The target is a DUF4919 domain-containing protein from Flavobacteriales.

Target sequence: MSENDKKLIPYFQSKDLKKSDYAEIIKISNASLKEFPLNLRVMNFLGYIYHLDGNEAMANKVSHNFYGLFSAIFSSGDGRDCKTGFHVISVSHEYVVMNMLELEIASQGLSGDCDYLSLPKDKYKLPGVYFNITKLKEKGFDF

Starting antibody Fv, numbered sequentially along each chain: VH: EVQLVESGGGLMRPGGSLKLSCAASGFTFEDLLMSWVRQTPEKRLEWVAYINLILDLEYYADTEKGRFTISRDNAKNTLYLQLSSLKIEDTAMYYCVRMIKGYKKTVYWGQGTSVTVSS VL: DIKMTQSPSSMYASLGERVTFTCKASQDISNLLSWFQQRPGKSPKTLIYRASLLEDGVPSRFSGSGSGQDYSLTISSLEYEDMGVYFCLQLYKQPYTFGGGTKLELK

All structures and outcomes here are computational predictions, not experimental measurements.

## Step 1: Heavy-chain Leu32

The first replacement is methionine in place of heavy-chain Leu32, a CDR-H1 residue resting against the target's Met100. The variant is predicted to bind about as well as the starting design, which remains the working design. The longer, flexible methionine also reaches the target's Phe70 and Phe74, but the added contact brings no clear advantage here.

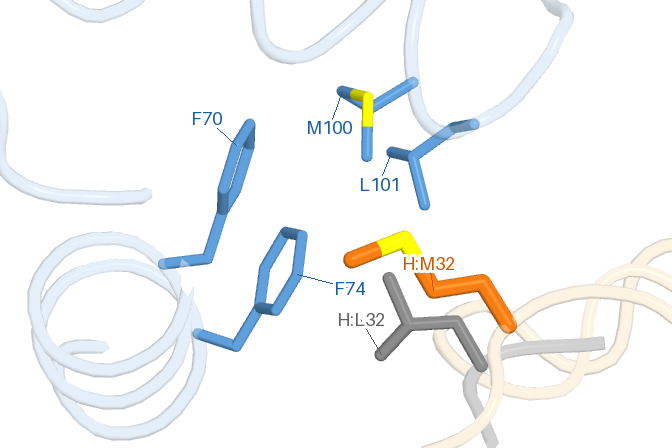
Methionine (orange) in place of heavy-chain Leu32 (gray), with target Phe70, Phe74, Met100 and Leu101 (blue). Throughout, dashed lines are the polar contacts of just the one model drawn; some don't hold up in repeat predictions, and the text doesn't count them.

## Step 2: Light-chain Gln94

Light-chain Gln94, in CDR-L3, hydrogen-bonds to Glu102 in a target loop. With asparagine in its place, the computed effect is inconsequential, and glutamine stays. The shorter amide makes the same bond, which probably explains the tie.

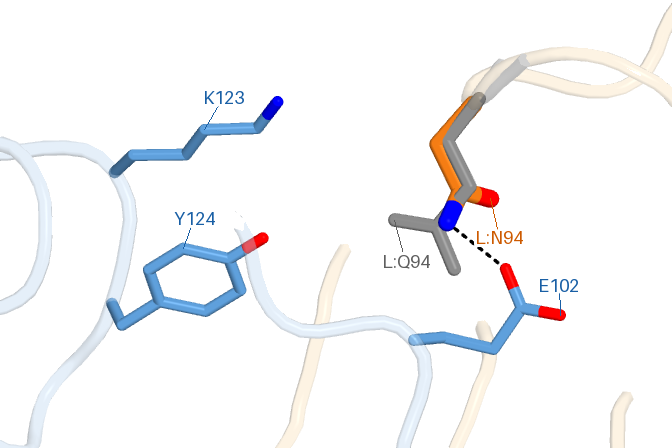
Asparagine in place of light-chain Gln94, with target Glu102, Lys123 and Tyr124.

## Step 3: Heavy-chain Leu33

Tryptophan goes in place of heavy-chain Leu33, which lies in CDR-H1 against the target's Glu102. The replacement appears neutral in the model and is set aside. Tryptophan touches both Glu102 and Leu101 and hydrogen-bonds to the latter's backbone, so there seems to be room for a large ring but little reward.

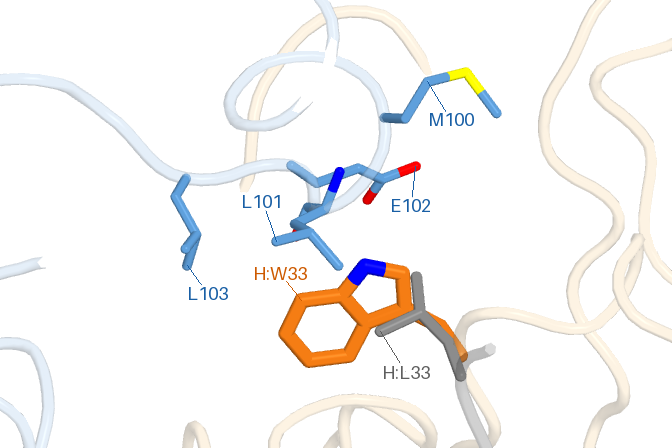
Tryptophan in place of heavy-chain Leu33, with target Met100, Leu101, Glu102 and Leu103.

## Step 4: Light-chain Leu53

Next comes asparagine in place of light-chain Leu53, a CDR-L2 residue touching the target's helical Tyr48 and Leu52. This variant matches the working design in predicted binding and is not kept. Asparagine hydrogen-bonds to Tyr48, and light-chain Ser67 now meets the target's Lys15. These gains may offset the lost nonpolar packing.

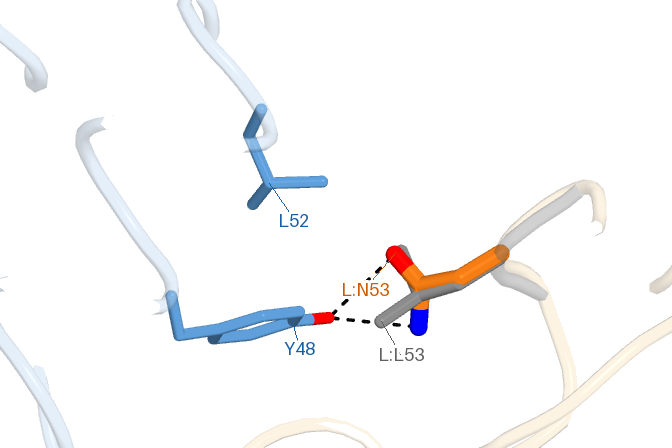
Asparagine in place of light-chain Leu53, with target Tyr48 and Leu52 and the old binder overlaid on the new pose.

## Step 5: Light-chain Asp28

Light-chain Asp28, in CDR-L1, forms a salt bridge with the target's Lys15. With arginine in its place, the interface is predicted to hold about equally well, and aspartate stays. Two positive charges now lie close together without evident penalty, suggesting that the bridge contributes little, perhaps because water screens it.

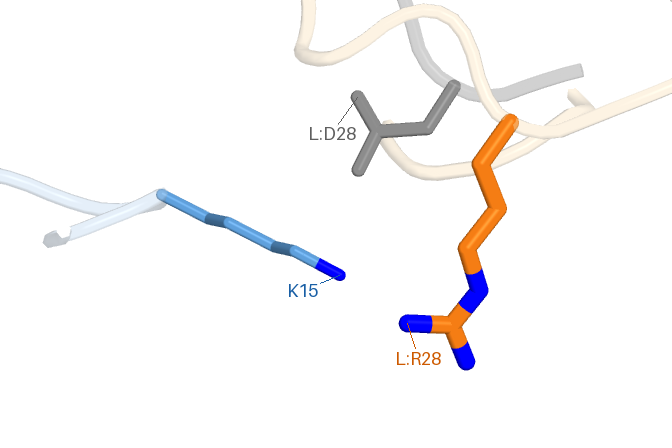
Arginine in place of light-chain Asp28, with target Lys15.

## Step 6: Heavy-chain Ile54

Aspartate goes in place of heavy-chain Ile54, a CDR-H2 residue nestled against the target's Phe74 and Leu101. The computed effect is severely detrimental, and the replacement is dropped. The model cannot place this binder reliably, so no new contacts can be described. A likely cause is the cost of stripping water from a carboxylate beside hydrophobic side chains.

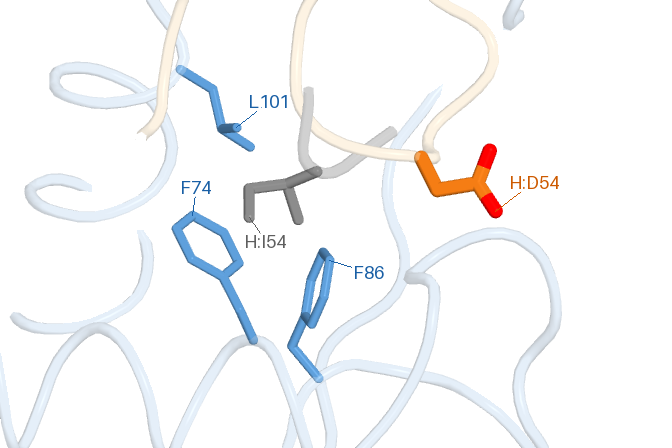
Aspartate in place of heavy-chain Ile54, in an uncertain pose, with target Phe74, Phe86 and Leu101.

## Step 7: Heavy-chain Ile54

The same Ile54, against the target's Phe74 and Leu101, now gives way to threonine. Predicted binding appears essentially unchanged, and isoleucine stays. Threonine, branched like isoleucine and still carrying a methyl group, keeps both contacts. The site thus seems to tolerate some polarity, provided the side chain is uncharged and can still pack.

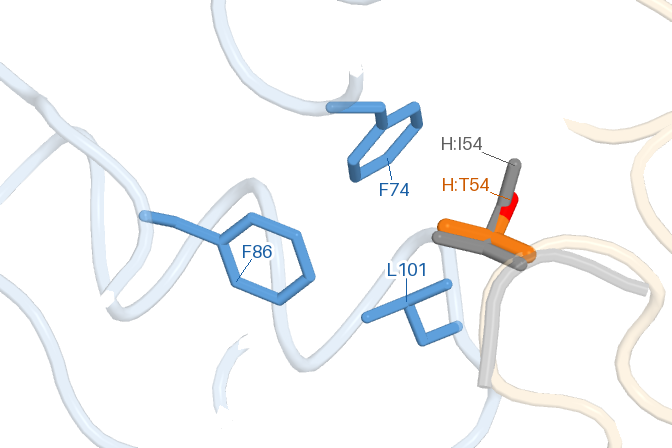
Threonine in place of heavy-chain Ile54, with target Phe74, Phe86 and Leu101.

## Step 8: Heavy-chain Tyr103

Isoleucine goes in place of heavy-chain Tyr103, which extends from CDR-H3 onto the target's Tyr48 and His51. The variant outperforms the working design in predicted binding and succeeds it. Isoleucine settles against a different set of target residues, Asn44, Gly47, Ser63 and Phe66, and its backbone hydrogen-bonds to Asn44. The compact side chain probably fits a helical recess, left open by glycine, that suits a ring less well. The gain comes although light-chain Tyr49 loses its hydrogen bond to His51.

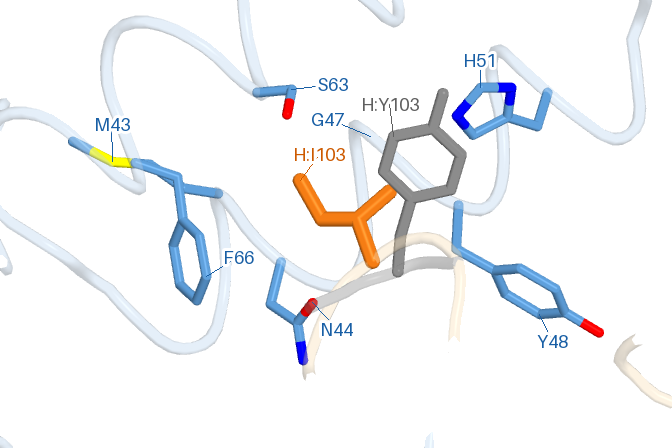
Isoleucine in place of heavy-chain Tyr103, with target Met43, Asn44, Gly47, Tyr48, His51, Ser63 and Phe66.

## Step 9: Light-chain Tyr96

Light-chain Tyr96, in CDR-L3, both touches and hydrogen-bonds to the target's Glu102. With phenylalanine in its place, the design is expected to bind much as before, and tyrosine stays. The ring keeps its contact without the bond, while light-chain Leu53 picks up the target's His51. The hydroxyl may be dispensable because Glu102 has other polar partners.

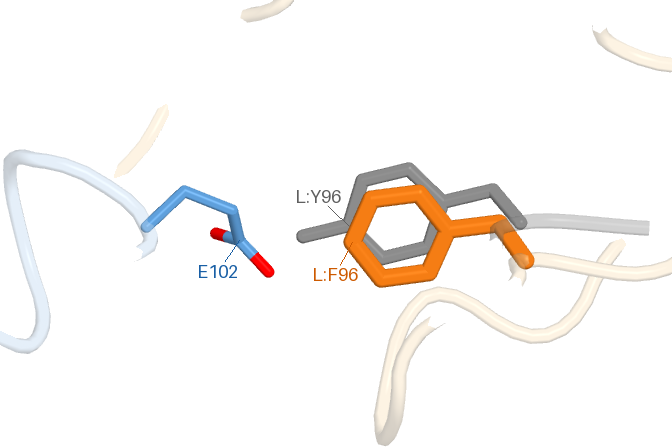
Phenylalanine in place of light-chain Tyr96, with target Glu102.

## Step 10: Heavy-chain Leu33

Tyrosine goes in place of heavy-chain Leu33, still against the target's Glu102. The computed difference is negligible, so leucine remains. Like tryptophan, tyrosine contacts Leu101 and Glu102 and bonds to the Leu101 backbone, and light-chain Leu53 again reaches the target's His51. The new bond may merely repay the cost of taking a polar group out of water.

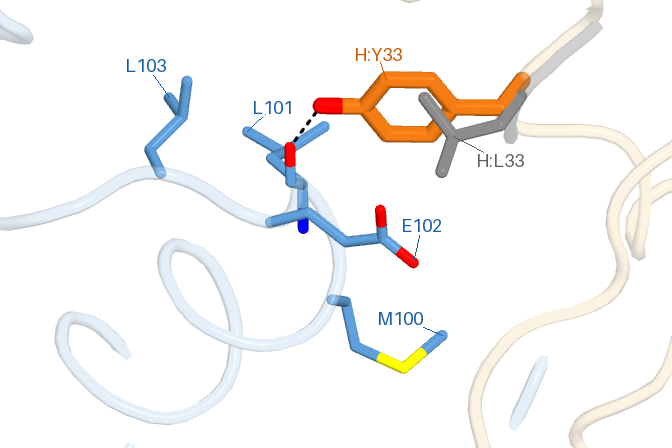
Tyrosine in place of heavy-chain Leu33, with target Met100, Leu101, Glu102 and Leu103.

## Step 11: Light-chain Gln94

Asparagine in place of light-chain Gln94, a hydrogen-bond partner of the target's Glu102, is now tried alongside heavy-chain Ile103. It appears to boost predicted binding and joins the working design. The bond to Glu102 persists, and the gains lie elsewhere: heavy-chain Lys101 bonds to the backbone of target Asn99, heavy-chain Ile103 reaches target Val62, and light-chain Leu53 meets target His51. Since this replacement is neutral in step 2, the shorter amide may help only once CDR-H3 is reseated.

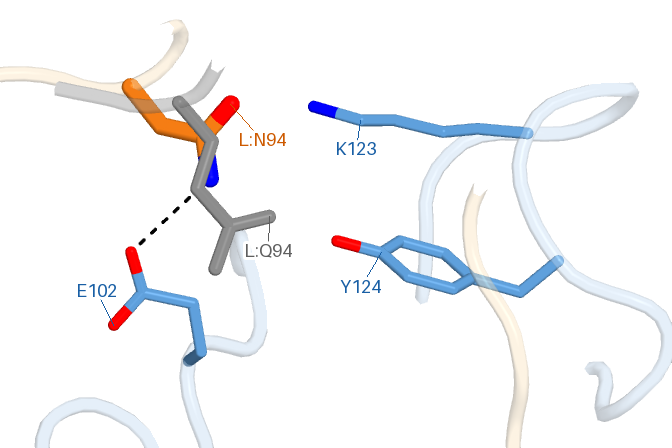
Asparagine in place of light-chain Gln94, with target Glu102, Lys123 and Tyr124.

## Step 12: Light-chain Arg50

Leucine goes in place of light-chain Arg50, a CDR-L2 residue lying on the target's Tyr48. The variant falls short of the working design in predicted binding and is discarded. Leucine also touches Tyr48, so the contacts do not explain the loss. Possibly arginine's flat, charged end suits the aromatic ring better.

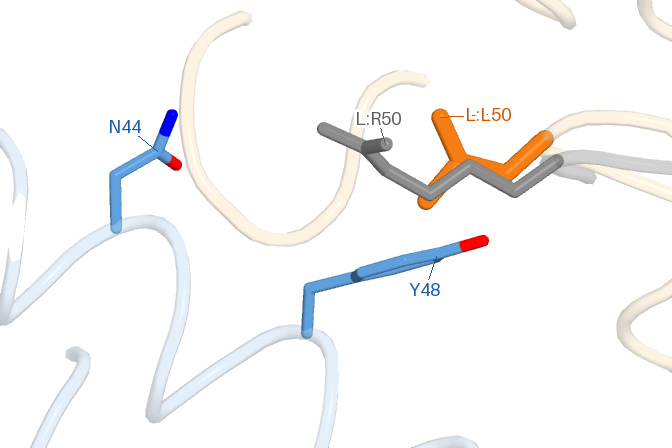
Leucine in place of light-chain Arg50, with target Asn44 and Tyr48.

## Step 13: Heavy-chain Leu32

Methionine again goes in place of heavy-chain Leu32, which by now touches the target's Phe74 as well as Met100. The interface is predicted to be stronger, and the replacement is carried forward. Methionine keeps both contacts and adds target Tyr67, Phe70 and Leu101, while heavy-chain Leu57 shifts from target Tyr124 to Leu103. Compared with step 1, the intervening replacements seem to let this pliable side chain fill the hydrophobic patch more completely.

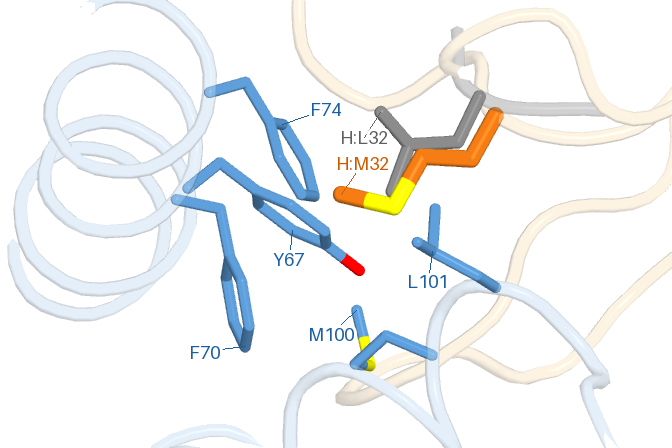
Methionine in place of heavy-chain Leu32, with target Tyr67, Phe70, Phe74, Met100 and Leu101.

## Step 14: Heavy-chain Leu33

Asparagine goes in place of heavy-chain Leu33, beside the target's Glu102. The computed effect is detrimental, and leucine is retained. Asparagine bonds to the backbone of target Met100 but leaves Glu102, against which heavy-chain Lys101 now packs. That lysine loses its bond to target Asn99, as does heavy-chain Glu30 to target Ser63. Leucine, tryptophan and tyrosine all cover Glu102, so nonpolar bulk probably matters more here than a backbone bond.

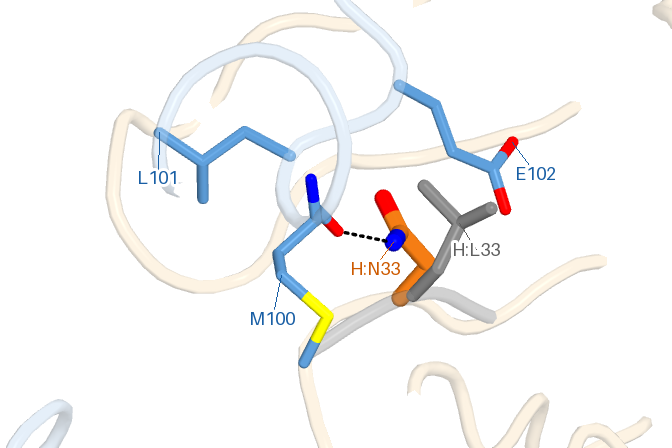
Asparagine in place of heavy-chain Leu33, with target Met100, Leu101 and Glu102.

## Step 15: Light-chain Tyr49

Light-chain Tyr49, a framework residue, has regained its hydrogen bond to the target's His51. Asparagine in its place appears to compromise predicted binding and is not kept. It makes no consistent target contact, probably being too short. Heavy-chain Lys104 meets His51 instead, and other contacts shift: heavy-chain Glu30 lets go of target Ser63, and heavy-chain Ile103 of target Val62. Because step 8 gains without the His51 bond, the ring's support of the surrounding fit may matter more than the bond itself.

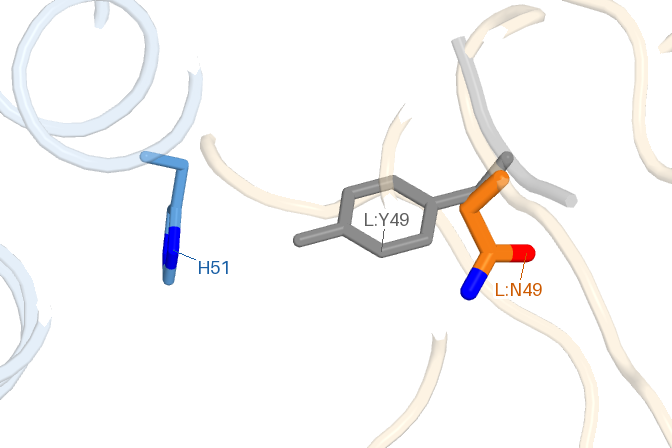
Asparagine in place of light-chain Tyr49, with target His51.

## What the predictions favor

The best design is that of step 13, carrying heavy-chain Met32 and Ile103 and light-chain Asn94. Its interface is modelled with confidence, and it is predicted to bind far better than the starting design.

Final sequence: VH: EVQLVESGGGLMRPGGSLKLSCAASGFTFEDMLMSWVRQTPEKRLEWVAYINLILDLEYYADTEKGRFTISRDNAKNTLYLQLSSLKIEDTAMYYCVRMIKGIKKTVYWGQGTSVTVSS VL: DIKMTQSPSSMYASLGERVTFTCKASQDISNLLSWFQQRPGKSPKTLIYRASLLEDGVPSRFSGSGSGQDYSLTISSLEYEDMGVYFCLQLYKNPYTFGGGTKLELK

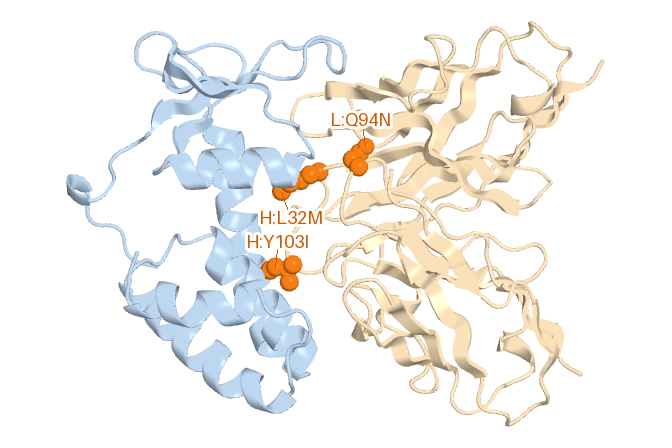
The final complex, with the target pale blue, the binder pale orange and the changed side chains as orange spheres.

The predictions favor a compact, branched hydrophobe at heavy-chain 103, between the target's Gly47 and Phe66. The hydrophobic patch around target Phe74, Met100 and Leu101 suits a flexible methionine at heavy-chain 32 and an uncharged, branched residue at heavy-chain 54. Target Glu102 is best met by leucine or an aromatic ring at heavy-chain 33 and a short amide at light-chain 94, alongside a salt bridge from heavy-chain Lys101, which is never varied. The benefits of Met32 and Asn94 emerge only after other replacements, so a neutral result can depend on its background.

Near the target's Tyr48 and His51, the models prefer to keep light-chain Arg50 and Tyr49, whereas light-chain Asp28, Leu53 and the Tyr96 hydroxyl look more negotiable. They disfavor small polar residues at heavy-chain 33 and light-chain 49, leucine at light-chain 50 and, most strongly, a negative charge at heavy-chain 54.